# A nanobody against a RelE-like toxin

The site on this target, the RelE-like cytotoxic translational repressor of a Pseudomonadota toxin-antitoxin stability system, poses a problem of mixed chemistry. Hydrophobic side chains on its strands and helices lie beside charged ones, so a binder has to cover oily surface without leaving buried charges unpaired.

Target sequence: MPELFQWITLLPMQTVAELPEYIRTADKLLSAEERQDIIRYLAEHPKDGDLMEGTGGVRKLRWRRGGQGKSGGVRVIYYFHDDAMPLYLLTLFAKGDRANLSKAERNELAGLTTLLVKAWRGKRA

Starting nanobody: QLQLVESGGGLVQAGGSMRLSCAASRNVGGFTMGWHRQAPGKQRELVAKIWLGLTYRADSVKGRFTISRDNTKNTVYLQMNSLKVEDTAVYYCAARSFFSDAEYWGQGTQVTVSS

Predicted complex (target, then binder):
């Protein structure tokens, strides 16, 4: 009897959704290939971005931007809660110079993540 | 419902500096704040944007322009240094929603850089 020692890691690819602000920024800053590369990478590695503490799951991923006339990298700002809901691409930024978020900024971001969860649950109800 | 009012534009010599301000009529939570510009005969282009202290600047203004935000005053600033004639444009403040197509724009302020 052949034993089939098979790790079928049918990892469902994480669903990735682009929010309107991300779409607007990506259309100006990224090639179509770079945009797809970011989606593919985060679908496979949803936790690779640095967690912004106190935000309920907002992460910051460094990404090297290619193409002529472009320099430096961008930060991909995204929200990941769990694999039961989409990973949301929020926006793109250059490297920030802030050391910490203020209490007001953390509250604003936590309010945003609450709205994302509520919007997802409302669609499934 | 959200009003944005730009100020600080005017005439400046090349090599000079200028600071633009954008006052919002209320809290801009849930929005990315930014500056765009449109030179005569050109398309409007993103100059800089800010969210919670995370920033982006167009390559053409890196090292010369700095965007900042004062949430206690609902105000966003664009500090422009080492100005060049090609920076001449109408500068617009914008607030863009994360969740929808909602966006709000100021009326614009003229910046003219003379040689």

All structures and changes in binding described here come from computational prediction, with nothing measured experimentally. Numbering is sequential along each chain and follows no antibody scheme. Every step mutates the nanobody and is compared with the best design so far.

## CDR3 and its neighboring loops

Step 1, Ile50Leu/Phe99Arg, is computed to be strongly unfavorable. Beforehand, Ile50 in CDR2 only grazes target Phe93, while Phe99 in CDR3 rests on target Leu116. The variant cannot be placed reliably, but a charge would plausibly suit that leucine poorly.

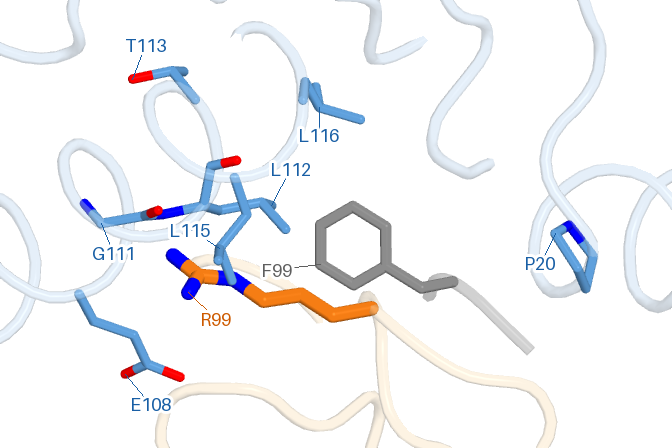
Phe99Arg overlaid on the earlier pose near target Leu112, Leu115 and Leu116, with the old side chain gray, the new one orange and target residues blue. These views use one predicted model apiece and draw its polar contacts as dashes; a bond that most other predictions lack is treated as absent in the text.

Step 2 makes Gly53Asp/Phe98Tyr, also computed to be strongly unfavorable. Gly53 in CDR2 lies near target Arg98 and Glu105, and Phe98 meets target Glu21, Leu90 and Thr91. With no trustworthy pose for the variant, a crowded aspartate or a buried hydroxyl remains a guess.

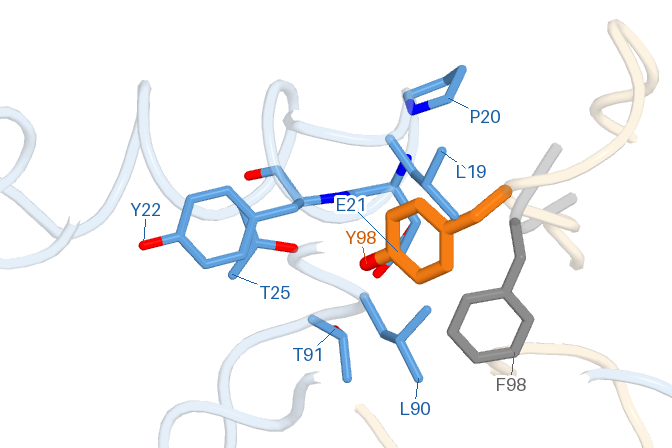
Phe98Tyr overlaid on the earlier pose, beside target Glu21, Leu90 and Thr91.

In step 3, Val28His/Ser97Arg is computed to be unfavorable. Val28 in CDR1 hardly reaches target Glu108, and the Ser97 backbone hydrogen-bonds to target Arg24. The two arginines might repel, although the new binding geometry is uncertain.

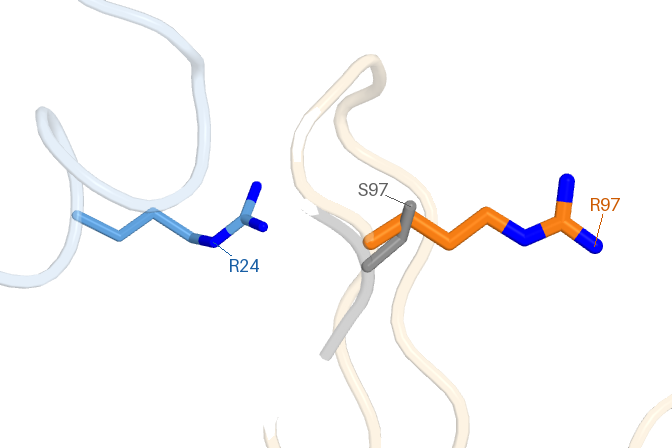
Ser97Arg beside target Arg24.

Phe99Trp/Ser100Phe, step 4, is computed to be unfavorable. It enlarges residue 99, which lies against target Leu116, and residue 100, whose backbone bonds to target Arg24. The extra bulk may fit badly, but no dependable pose is available to show it.

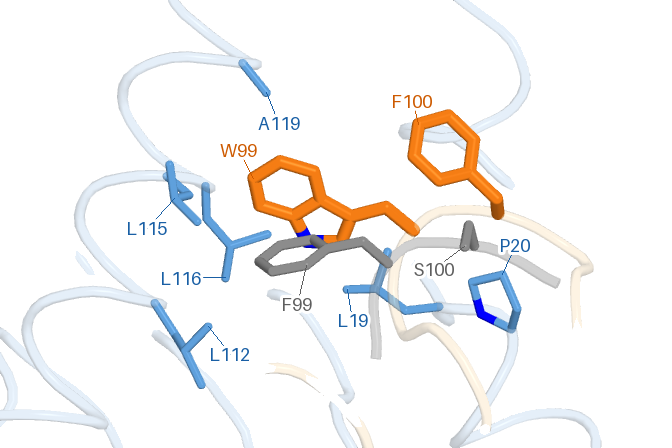
Phe99Trp/Ser100Phe near target Pro20, Leu116 and Ala119.

## CDR2 along the target's strands and loop

Step 5, Leu54Phe/Thr55Leu, is computed to be favorable. Leu54 covers target Ile77 and Phe93; phenylalanine keeps both and reaches target Met52, Ala99 and Leu101. Residue 55 stays peripheral. Wider hydrophobic cover may outweigh the lost salt bridge between framework Arg69 and target Glu108. Both mutations are carried forward.

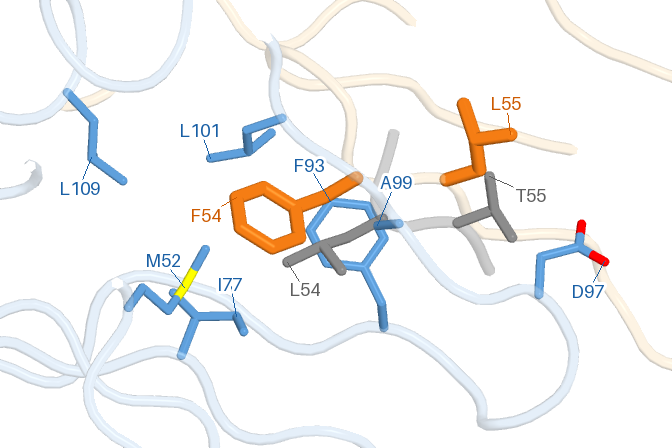
Leu54Phe/Thr55Leu among target Met52, Ile77, Phe93 and Leu101.

For step 6, Gly53Ala/Arg57Tyr/Ser97Pro, the computed result is strongly unfavorable. Ala53 keeps the faint contacts of the glycine, but Tyr57 gives up a salt bridge to target Asp97. Pro97 loses the backbone hydrogen bond to target Arg24, perhaps because proline constrains the loop.

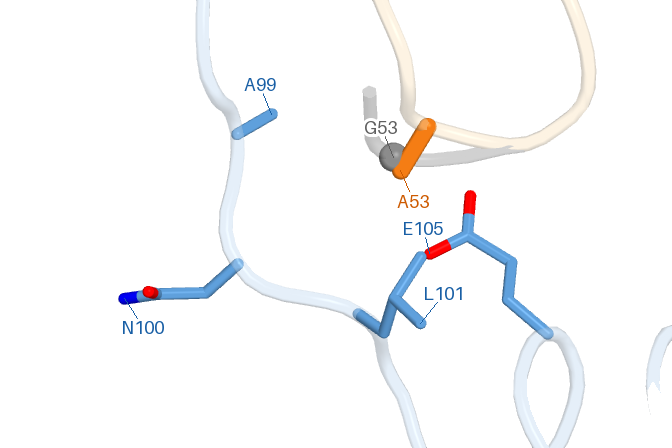
Gly53Ala near target Ala99, Leu101 and Glu105.

Step 7 introduces Tyr56Leu/Phe98Arg and is computed to be strongly unfavorable. Residue 56 keeps target Leu29 but leaves target Phe93 and Ala94. Residue 98 trades target Leu19 and Leu90 for target Glu21, so lost hydrophobic packing in both loops is the likely cost.

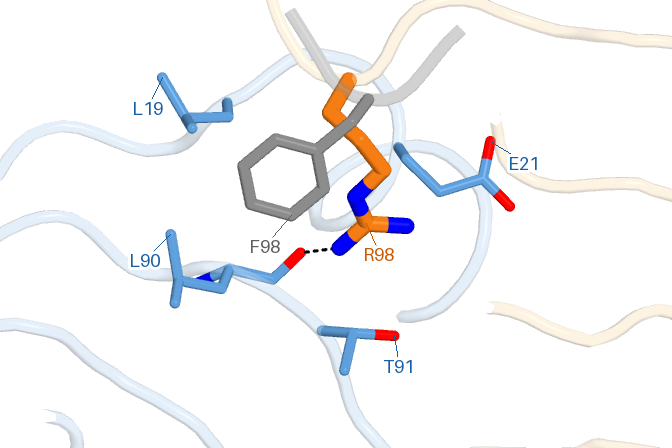
Phe98Arg with target Leu19, Glu21 and Leu90.

Leu52Ile/Leu55Thr, step 8, is computed to be about neutral and is not kept. Ile52 retains target Glu108 and Leu109 and adds target Glu105. Thr55 and Gly53 gain hydrogen bonds to target Arg98, and the Arg69 salt bridge returns. Losing the bridge from Arg57 to target Asp97 may offset these gains.

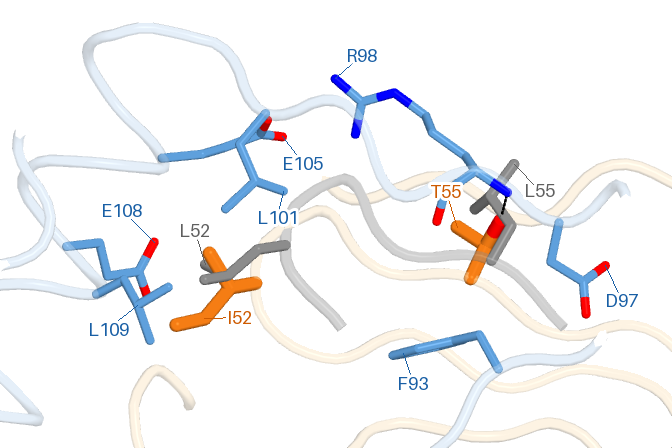
Leu52Ile/Leu55Thr near target Arg98, Glu105 and Leu109.

In step 9, Trp51Ile/Leu55Val is computed to be strongly unfavorable. Trp51 spans target Thr91 on a strand and target Leu109 and Leu112 on a helix, whereas isoleucine meets only target Glu21 and Thr91. Val55 remains marginal, and the nanobody shifts. Isoleucine is probably too small to fill the space.

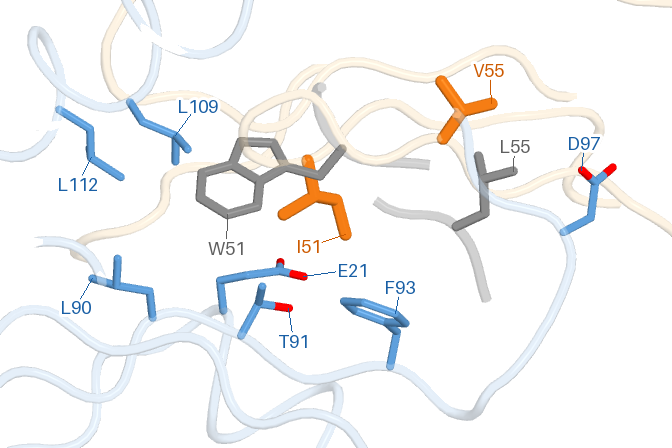
Trp51Ile/Leu55Val with target Thr91, Asp97, Leu109 and Leu112.

Step 10, Leu52Val/Tyr56Glu/Arg57Asn, is computed to be favorable. Val52 holds target Glu108 and Leu109 and adds target Glu105. Glu56 leaves target Leu29 but stays against target Phe93 and Ala94, gaining a hydrogen bond to the latter's backbone. Asn57 forfeits the salt bridge to target Asp97, while Arg69 and Arg96 form bridges to target Glu108 and Glu21, respectively. Better polar pairing may explain the gain, and all three mutations are carried forward.

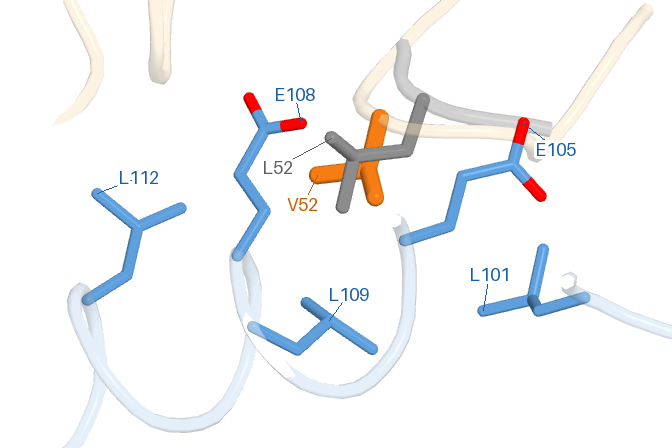
Leu52Val beside target Glu105, Glu108 and Leu109.

## The three loops and the flanking helices

Gly29Gln/Gly30Lys/Arg96Ser, step 11, is computed to be unfavorable. In CDR1, Gln29 settles against target Glu108, but Lys30 loses the glycine's backbone hydrogen bond to it. Ser96 removes a positive charge near target Arg24 and Lys28, yet also the salt bridge to target Glu21. The lost bonds seem to outweigh any relief from repulsion.

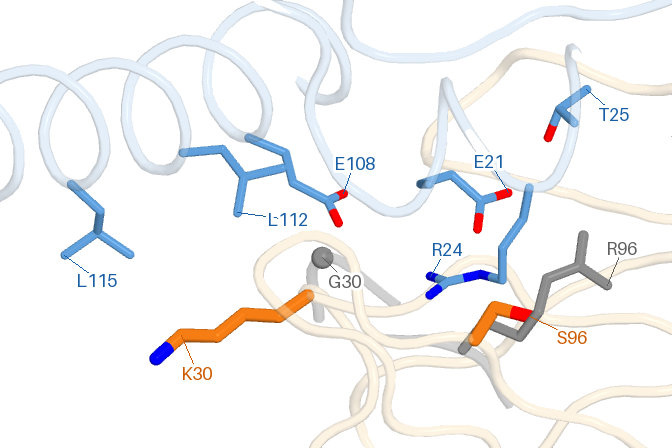
Arg96Ser and Gly30Lys with target Glu21, Arg24 and Glu108.

Step 12 combines Glu56Ile/Ser97Glu/Glu103Phe and is computed to be unfavorable. Ile56 still meets target Phe93, but its side chain cannot hydrogen-bond to target Ala94. Glu97 loses the backbone bond to target Arg24 and forms no salt bridge despite its opposite charge. Phe103, at an already marginal CDR3 position, finds no stable partner.

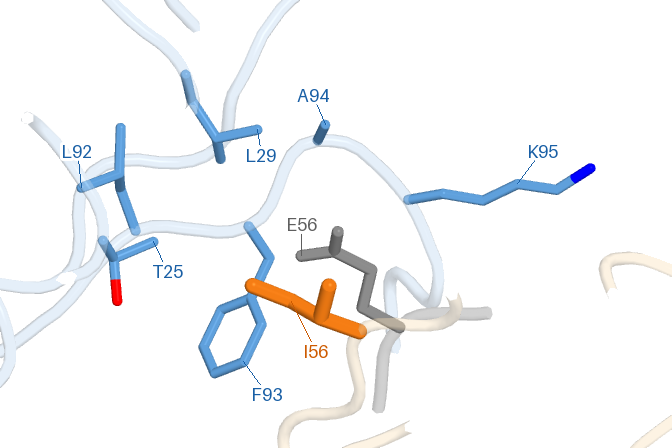
Glu56Ile near target Phe93, Ala94 and Lys95.

With Trp51Met/Phe98Pro/Phe99Tyr, step 13 is computed to be strongly unfavorable. Met51 loses target Leu90, Phe93, Leu109 and Leu112, and Pro98 loses target Leu19 and Leu90. Tyr99 adds target Leu112 to its neighbors, but Arg96 and Ser97 lose their bonds to target Glu21 and Arg24. Removing two aromatic side chains probably hollows out the interface.

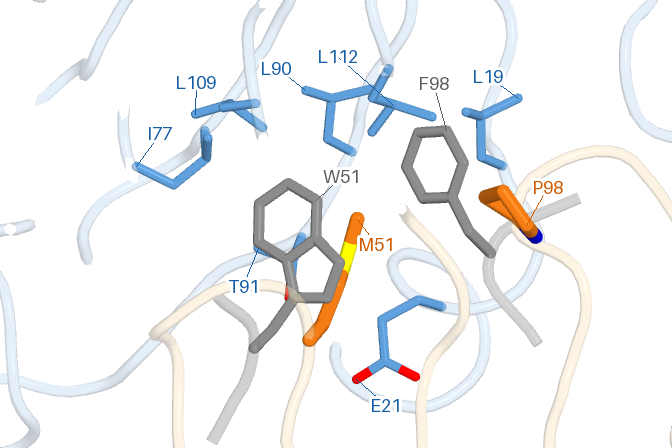
Trp51Met and Phe98Pro among target Leu19, Leu90, Leu109 and Leu112.

Step 14, Gly29Arg/Thr32Tyr/Phe54Arg, is computed to be strongly unfavorable. Arg29 makes little contact, while Tyr32 gains hydrogen bonds to target Glu21 and Arg24. Arg54 pairs with target Asp97 but abandons target Met52, Ile77 and Leu101, and the pose moves. The new polar bonds apparently cannot make up for the disturbed packing.

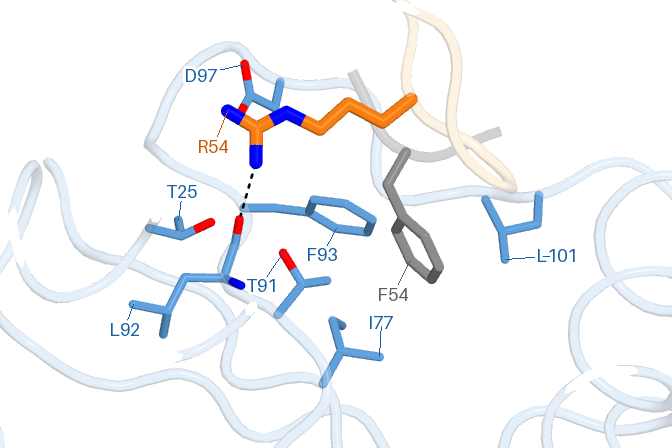
Phe54Arg with target Ile77, Phe93, Asp97 and Leu101.

## The hydrophobic surface and its rim

In step 15, Val52Ile/Phe54Leu is computed to be unfavorable. Ile52 loses target Leu109, and Leu54 exchanges target Leu101 for target Ala99. Trp51 also slips from target Thr91 and Phe93, and the Arg96 salt bridge breaks, suggesting that conservative mutations can unsettle other contacts.

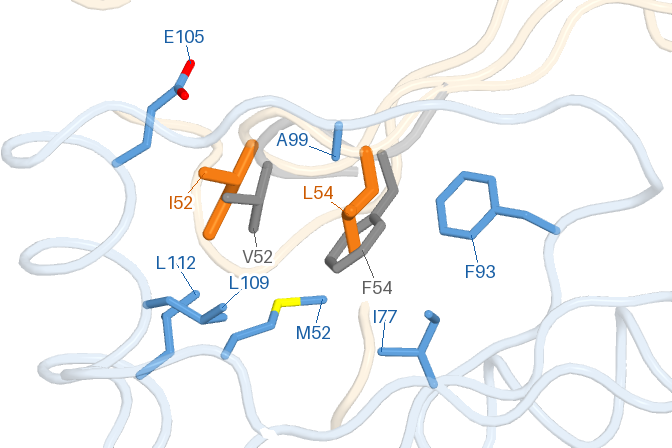
Val52Ile/Phe54Leu near target Ile77, Phe93, Glu105 and Leu109.

Trp51Phe/Ser97Gly, step 16, is computed to be unfavorable. Gly97 preserves the backbone bond to target Arg24. Phe51 keeps target Thr91 and Leu112 but loses target Leu90, Phe93 and Leu109, while Lys49 and Glu56 lose hydrogen bonds to the target backbone. The smaller ring may be inadequate, though glycine's flexibility could also contribute.

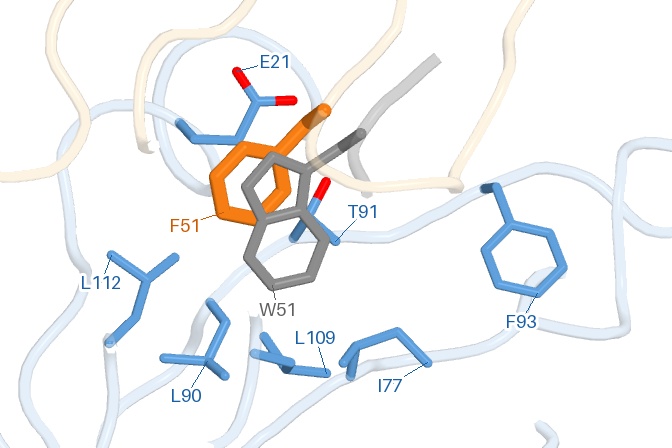
Trp51Phe among target Leu90, Thr91, Phe93 and Leu109.

The computed effect of step 17, Gly30Thr/Phe99Trp, is unfavorable. Trp99 covers target Leu115 and Leu116 just as phenylalanine does, while Thr30 loses the backbone bond to target Glu108. Lys49 and Glu56 again lose their bonds to the target backbone, so the cost may be spread across the interface.

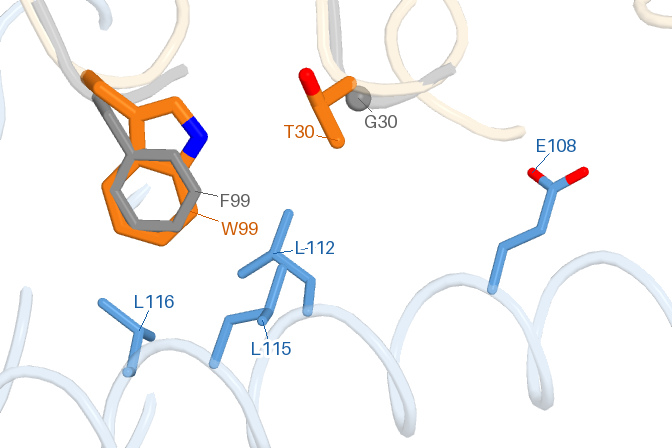
Gly30Thr/Phe99Trp near target Glu108, Leu115 and Leu116.

Step 18, Phe54Leu/Leu55Thr, is computed to be favorable and is kept. Leu54 retains target Ile77, Phe93 and Leu101, giving up target Met52, and Thr55 only brushes the target's loop. These contacts do not explain the gain. The step exactly reverses step 5, so the preferred pair appears to depend on the neighbors changed in step 10.

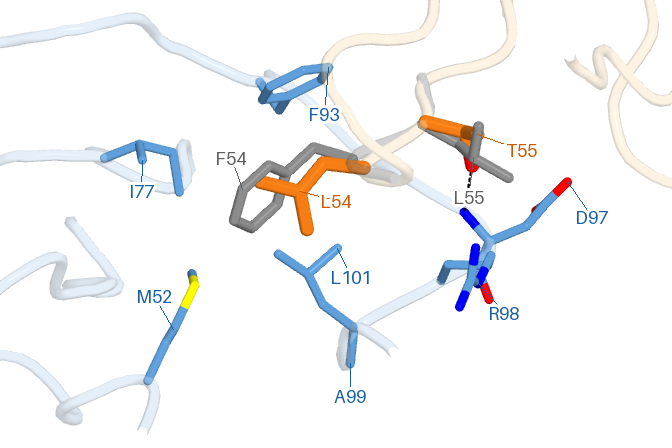
Phe54Leu/Leu55Thr with target Ile77, Phe93, Arg98 and Leu101.

## The whole interface

The best design overall comes from step 18. It differs from the start only by Leu52Val/Tyr56Glu/Arg57Asn, yet is computed to be far more favorable, with a confidently predicted interface.

Final nanobody: QLQLVESGGGLVQAGGSMRLSCAASRNVGGFTMGWHRQAPGKQRELVAKIWVGLTENADSVKGRFTISRDNTKNTVYLQMNSLKVEDTAVYYCAARSFFSDAEYWGQGTQVTVSS

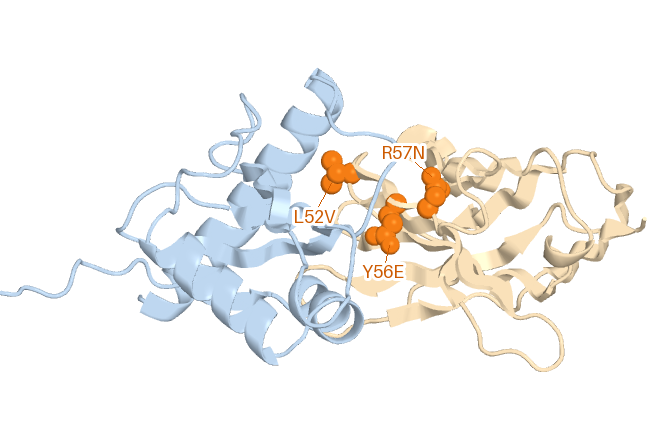
The final complex, with the target pale blue, the nanobody pale orange and side chains that differ from the start as orange spheres.

The predictions favor an aromatic core: Trp51 between the target's strand and helix, Phe98 against target Leu19, Leu90 and Leu112, and Phe99 against target Leu116 and Ala119. Beside it, they favor valine at 52 and a hydrophobic residue at 54, whose best size depends on its neighbors.

Around this core, the favored design hydrogen-bonds Lys49 and Glu56 to the backbone of target Leu92 and Ala94, and Asn57 to target Asp97. Arg69 and Arg96 pair with target Glu108 and Glu21. Positions 30, 53, 97 and 100 stay small, bonding mainly through their backbones.

Because every step changes several residues, these preferences are inferences. The predictions argue against shrinking Trp51, putting arginine at 54, 98 or 99, and sacrificing backbone hydrogen bonds for extra bulk.